# Editing a nanobody against a Pseudomonas addiction module antidote protein

The target was the addiction module antidote protein from Pseudomonas.

Target sequence, possibly a single domain: MAEQFTRFDAAEFLKTPEEMAAYLDACFEEDAGDGVLIRAALNDIARAQGMTQVARDAGLGRESLYKALSSTGNPEFATIMKVMKALGLRLHATAI

Starting nanobody sequence, numbered sequentially along the chain: QLQLVESGGGLVQAGGSLRLSCTASGSTELMGWFRQGPGKEREFVAYIFRKSGKAYYADSVKGRFTISRDNAKNTLYLQMNSLKSEDTAVYYCAAFDLEENTIDVWGKGTRVTVSS

Modelled complex:
Amino acid sequence: MAEQFTRFDAAEFLKTPEEMAAYLDACFEEDAGDGVLIRAALNDIARAQGMTQVARDAGLGRESLYKALSSTGNPEFATIMKVMKALGLRLHATAI
Amino acid sequence: QLQLVESGGGLVQAGGSLRLSCTASGSTELMGWFRQGPGKEREFVAYIFRKSGKAYYADSVKGRFTISRDNAKNTLYLQMNSLKSEDTAVYYCAAFDLEENTIDVWGKGTRVTVSS
């Protein structure tokens, strides 16, 4: 016996662009400053919208998008900007 | 070795309220509640971020349940109002790993029974 392991993807409960943006904002607040949680959040949102479609909209190969947003990825900033646009998101700066 | 201990479960009549608590031995970026009703799979209830306090809820509990946390005490709460028989379940506290999209730690659960 044992507690059954349950997979959980927090982004599965994000249905609207506004919810996705708020999720990304929350991950910005939690990130340690190295972008790890931000990349993870973009991956979650991209999977929720569909990796193939996001790759197409970002002008990237599907494998390239998958690798860039993976836990070992270190995408260039230009790539992040293309992904943000493909997800329908725009970066905005707020003083912390 | 993060540990989670739930409390506050019990028997309550439909329309009533109950508050669950979960004390954590440490702090994590995202914590939440799941539940498992009789004959059902474990399902998501709500989660809350540590710093922003942003919370997300399953549709079935929106407007009735409120998740909150006291970061100074490492304690997570679930205020359950307007309870229905369908809310009868064992409620589990969970700590999430955002990088890996997994649940790092589960509590042992606390039973909530809503009678009509």

All structures and binding effects described here came from computation, not from measurement.

1. The first mutant, E29Y, was predicted to bind better than the starting design. Binder Glu29 had rested against target Glu30, and Tyr29 kept that contact while also reaching target Leu37. This added reach may have outweighed the loss of the contact between binder Phe49 and Glu30, and of the hydrogen bond from binder Asn101 to target Asp44. The mutant became the working design.

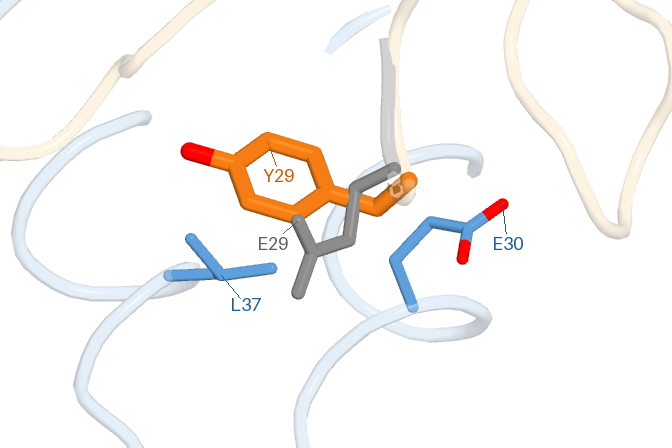
E29Y beside target Glu30 and Leu37, with the old side chain in gray, the new one in orange and target residues in blue. In every panel, a dashed line is a polar contact in that particular model; the discussion ignores those that don't recur across predictions.

2. I103F was computed to be highly unfavorable relative to the working design. Binder Ile103 had formed a backbone-to-backbone hydrogen bond with target Thr6 and lain against target Phe8. Phenylalanine still met Phe8 but lost the hydrogen bond, and several contacts changed elsewhere. The bulkier ring probably kept the two backbones from pairing, and the edit was dropped.

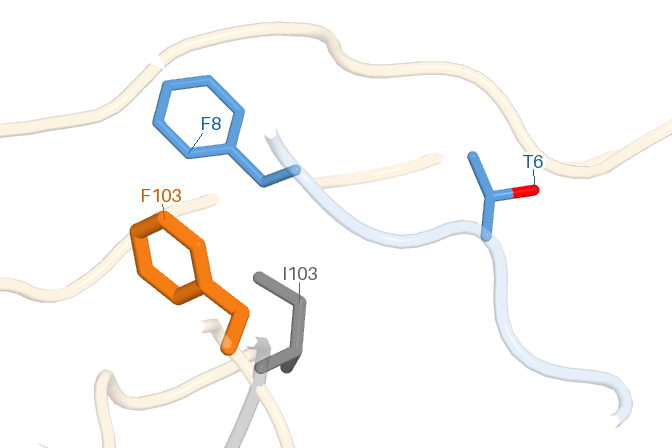
I103F with target Thr6 and Phe8.

3. The F96K mutant was expected to be a much weaker binder and was set aside. Binder Phe96 had sat against target Phe8. Lysine retained that contact and formed a salt bridge with target Asp44, but its positive charge lay close to that of target Arg47. The binder shifted, and its Tyr56 lost hydrogen bonds to the target backbone. The salt bridge apparently could not offset the repulsion and the missing aromatic ring.

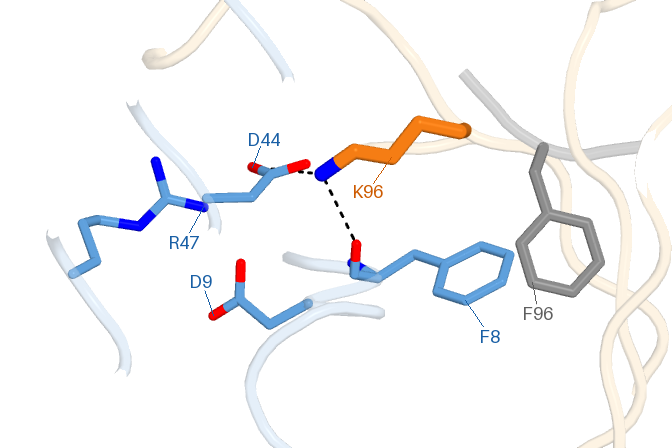
F96K with target Phe8, Asp9, Asp44 and Arg47.

4. Y56L produced a predicted gain in binding. Binder Tyr56 had leaned on target Tyr23 and hydrogen-bonded to the backbone of target Glu19 and Tyr23. Leucine exchanged these interactions for a contact with target Phe13. A buried hydrogen bond must repay the cost of displacing water from its polar groups, so a nonpolar contact may have been worth more here. The working design now carried E29Y+Y56L.

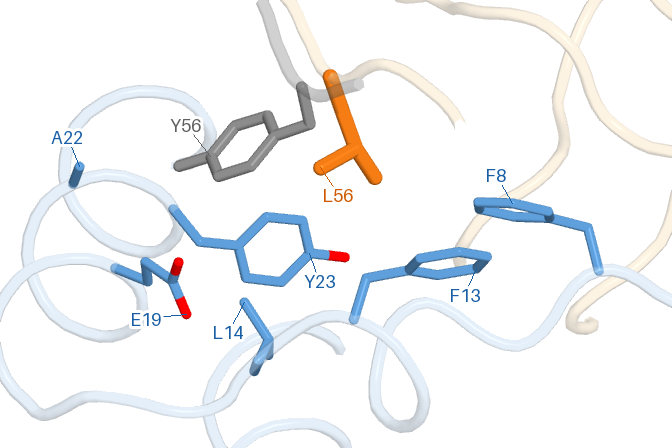
Y56L with nearby target residues, including Phe13, Glu19 and Tyr23.

5. F96K, applied to this new working design, was again predicted to bind far worse and was discarded. As before, lysine touched target Phe8 and paired with target Asp44 while approaching Arg47. The binder moved, and this time its Phe44 and Tyr47 both came away from Phe8. The same outcome in two backgrounds suggested that this site suited an aromatic ring much better than a positive charge.

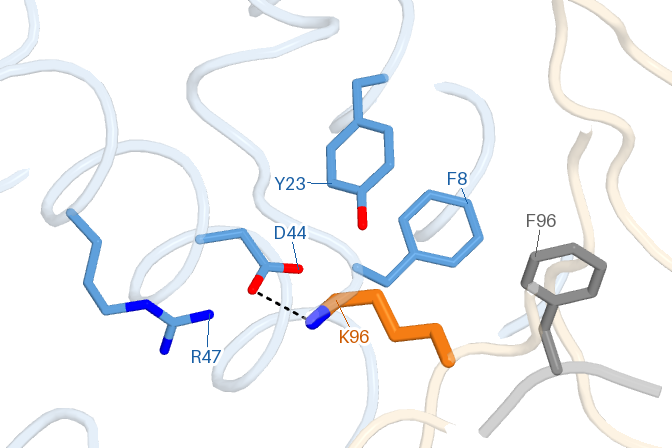
F96K with target Phe8, Tyr23, Asp44 and Arg47.

6. The reversion Y29E was computed to be unfavorable. Glutamate still touched target Glu30 but gave up the tyrosine's contact with target Leu37. Binder Leu98 switched from target Tyr23 to Leu37, which evidently did not make up the difference. The result agreed with that of the first mutant, and the working design kept Tyr29.

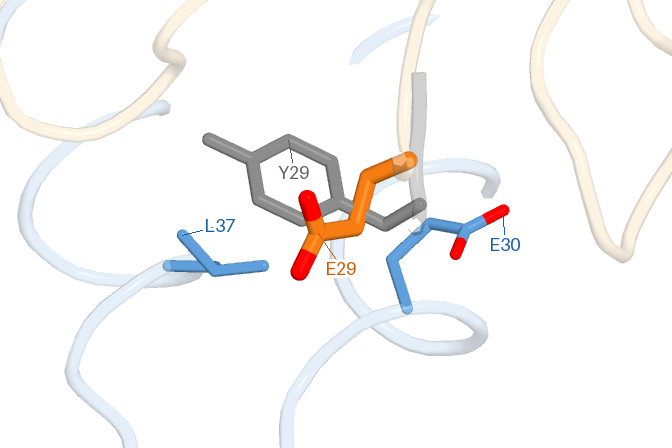
Y29E with target Glu30 and Leu37.

7. K51G brought a large predicted loss and was not retained. Binder Lys51 had lain along target Glu29 and Glu30, with a backbone hydrogen bond to the latter. Glycine preserved only the hydrogen bond, and neighboring binder Ser52 lost its backbone hydrogen bond to target Glu29. The long, positive side chain probably suited this acidic stretch of helix, and glycine's flexibility may also have loosened the binder loop.

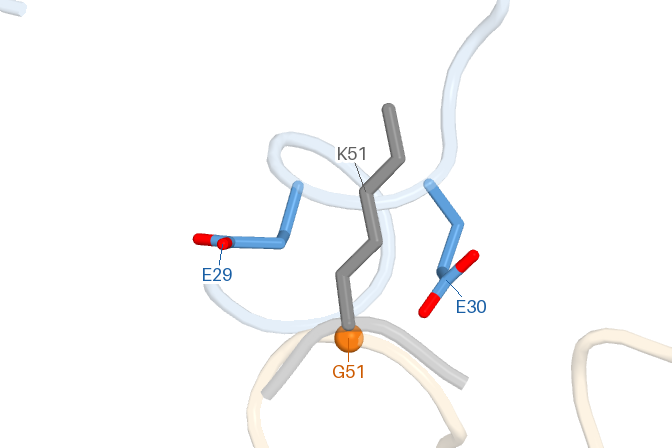
K51G with target Glu29 and Glu30.

8. With N101G, the nanobody was expected to be a far weaker binder. The backbone of binder Asn101 had hydrogen-bonded to that of target Phe8, whereas glycine only grazed target Phe8, Asp9 and Ala10. The backbone bond between binder Ile103 and target Thr6 was among the other losses. Glycine has the same backbone bonding groups, so the asparagine side chain may have helped hold the loop in a shape that could use them. Asn101 stayed.

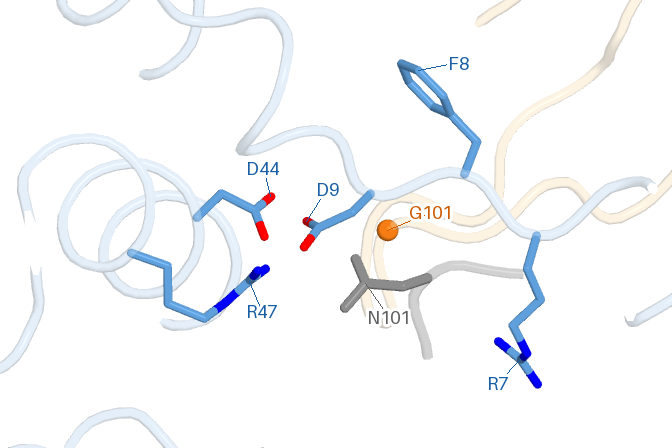
N101G with target Arg7, Phe8, Asp9, Asp44 and Arg47.

9. N101L, at the same position, was predicted to bind much worse and was rejected. Leucine found nonpolar partners in target Leu37 and Ala40, but the backbone bond to target Phe8 disappeared and the binder changed position. Its Tyr29 left target Glu30 and Leu37, and its Arg50 lost a salt bridge with Glu30. The new hydrophobic contacts seemed to come at the expense of more valuable ones.

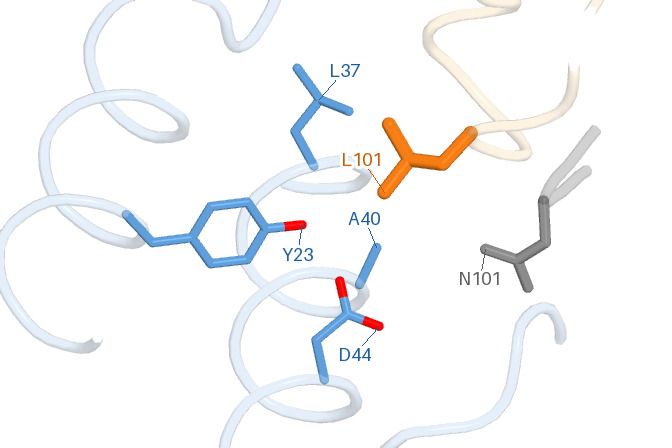
N101L with target Tyr23, Leu37, Ala40 and Asp44, the old binder superimposed on the new pose.

10. L98N was computed to be strongly unfavorable. Binder Leu98 had rested against target Tyr23, while asparagine merely brushed target Leu37. The binder settled differently, bringing its Asp104 onto target Phe8 but taking its Phe44 off Phe8 and its Glu99 off target Val36. A polar amide was probably a poor substitute for leucine in these largely nonpolar surroundings, and Leu98 was kept.

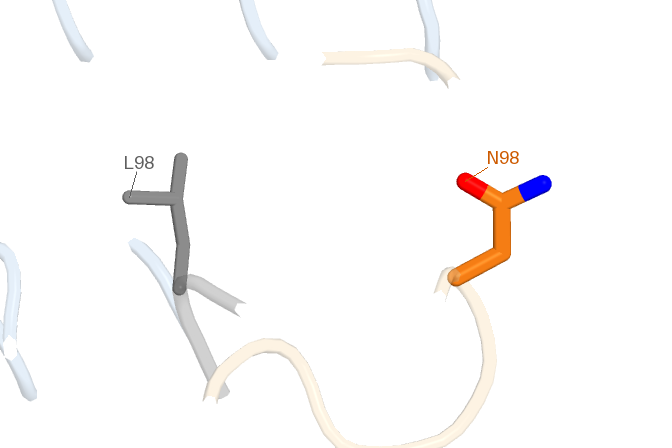
L98N with the old binder superimposed on the new pose and no target residue near enough to be drawn.

11. Y29D led to a large predicted loss and was not adopted. Aspartate made neither of the tyrosine's contacts with target Glu30 and Leu37, and it placed a negative charge near Glu30. Binder Arg50 lost its salt bridge to that residue, and binder Asn101 and Ile103 lost their backbone bonds to the target. Repulsion was a plausible cause, perhaps harsher than with glutamate because the shorter side chain had less freedom to turn its charge away.

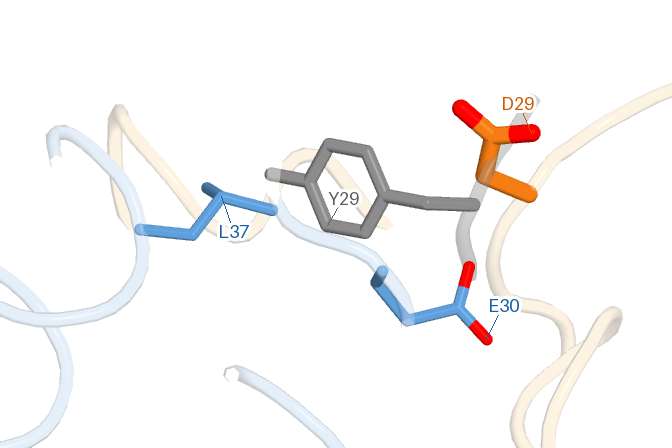
Y29D with target Glu30 and Leu37.

12. The Y47P mutant was expected to be a much weaker binder. Binder Tyr47 had contacted target Phe8, but the proline mutant could not be placed reliably on the target, so its contacts were unknown. Proline lacks both the aromatic ring and a backbone amide hydrogen, and it may have distorted the nanobody strand at this position. The working design was unchanged.

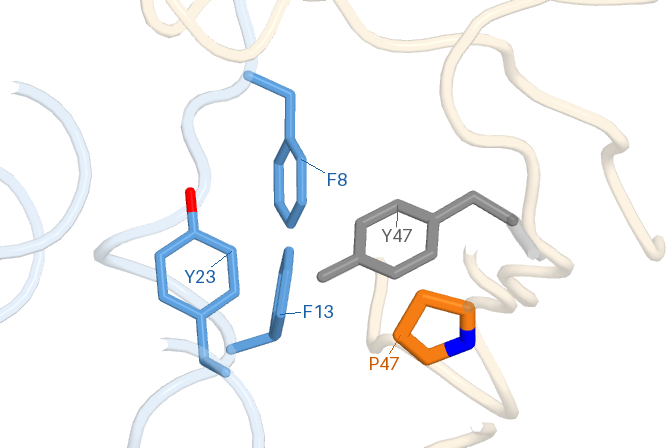
Y47P with target Phe8, Phe13 and Tyr23.

13. Y29F was predicted to bind far worse. Phenylalanine met target Glu30 and Leu37 just as tyrosine had, and the only other change was a new contact between binder Leu56 and target Glu19. The contacts therefore did not explain the result. The tyrosine hydroxyl appeared to matter in some way, since an aromatic ring reaching Leu37 was not enough. Tyr29 remained in place.

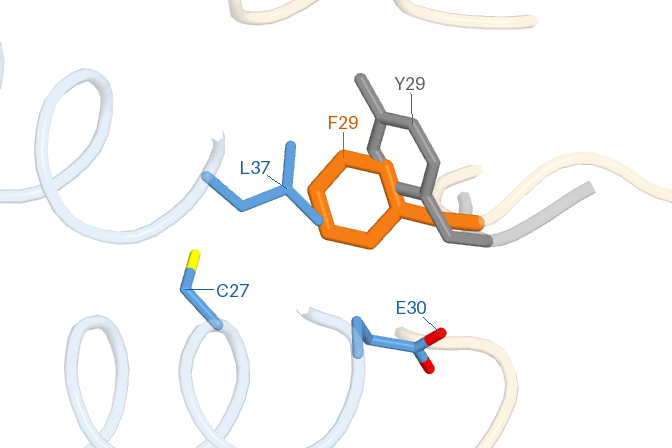
Y29F with target Cys27, Glu30 and Leu37.

14. K54L was computed to be favorable. Binder Lys54 had only skimmed target Ala22, Asp25 and Ala26, whereas leucine fitted against Ala22 and Ala26. These alanines, one helical turn apart, offered a small nonpolar patch that probably suited leucine better than a flexible, charged side chain. The edit was carried forward, making the working design E29Y+K54L+Y56L.

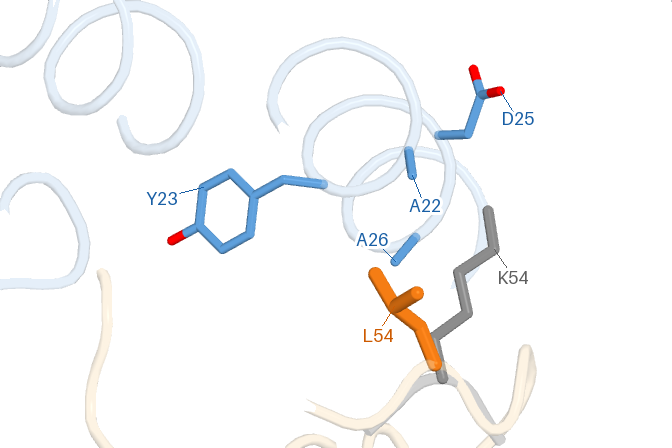
K54L with target Ala22, Tyr23, Asp25 and Ala26.

15. T102I gave a large predicted loss and was left out. Binder Thr102 had made only glancing contact with the target loop from Phe5 to Phe8, and isoleucine did much the same from Thr6 to Phe8. Binder Trp106 also lost its contact with target Thr6. These modest changes did not readily account for the size of the effect.

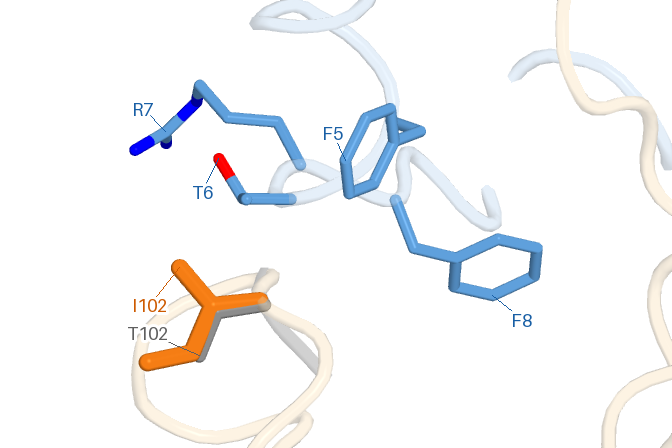
T102I with target Phe5, Thr6, Arg7 and Phe8.

16. The E100R mutant was predicted to bind about as well as the working design. Binder Glu100 had scarcely reached target Ser71, and arginine found no consistent partner on the target. Tolerance of a full charge reversal suggested that this side chain contributed little to the interface. Glu100 was retained.

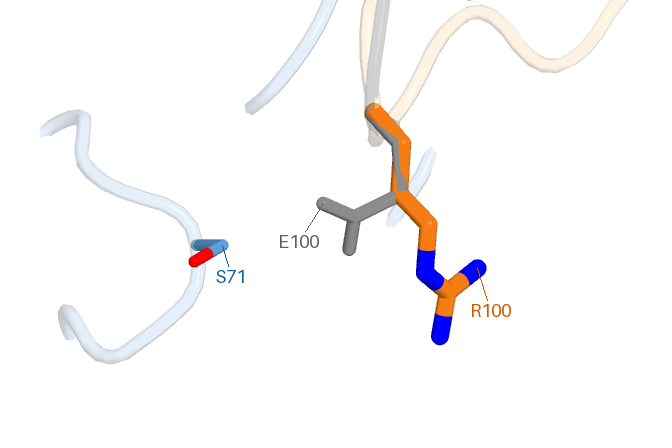
E100R with target Ser71.

17. L56V was computed to be roughly neutral, and the working design kept Leu56. Valine contacted target Phe13 just as leucine had. Together with Y56L, this suggested that the site favored an aliphatic side chain able to reach Phe13, with some latitude in its length.

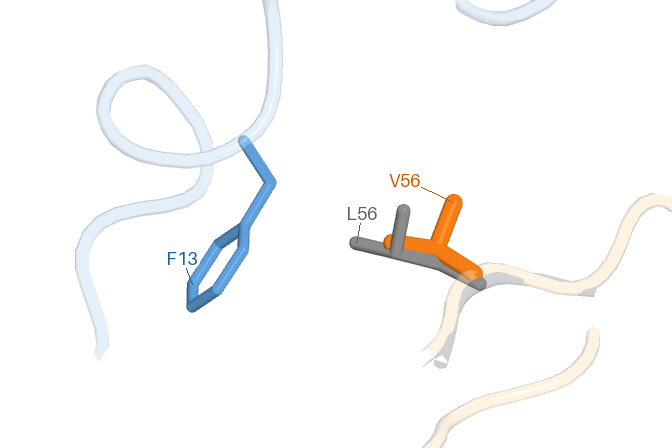
L56V with target Phe13.

The best design overall was E29Y+K54L+Y56L. It was expected to be a much stronger binder than the starting nanobody, and its interface was predicted with confidence.

Final sequence: QLQLVESGGGLVQAGGSLRLSCTASGSTYLMGWFRQGPGKEREFVAYIFRKSGLALYADSVKGRFTISRDNAKNTLYLQMNSLKSEDTAVYYCAAFDLEENTIDVWGKGTRVTVSS

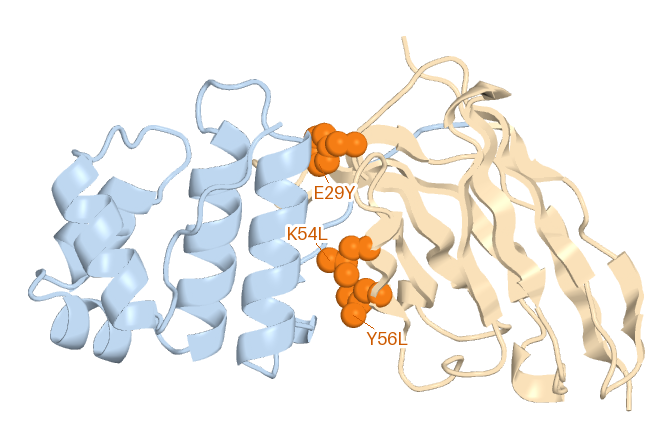
The whole final complex, with the target in pale blue, the binder in pale orange and the side chains that differ from the start as orange spheres.

Taken together, the predictions favored a binder that gripped both the target loop around Phe8 and the neighboring helices. At the loop, they favored aromatic side chains around Phe8, supplied by binder Phe44, Tyr47 and Phe96, along with backbone pairing from binder Asn101 and Ile103 to target Phe8 and Thr6. Along the helices, they favored aliphatic residues: leucine at binder position 54 against target Ala22 and Ala26, leucine or valine at 56 against target Phe13, and leucine at 98 against target Tyr23.

Around the acidic target residues Glu29 and Glu30, the favored design offered a salt bridge from Arg50, side-chain contact from Lys51, and backbone hydrogen bonds from Arg50, Lys51 and Ser52, with its Phe49 lying along the same helix. Binder position 29, facing target Glu30 and Leu37, did best with tyrosine among the residues tried. Binder Phe44, Phe49, Arg50 and Ser52 were never edited, so their roles rested on modelled contacts alone.

The predictions argued against an acid or phenylalanine at binder position 29, proline at 47, glycine at 51, lysine at 96 and asparagine at 98. They also favored leaving binder Asn101, Thr102 and Ile103 intact, since every edit to that stretch brought a large predicted loss.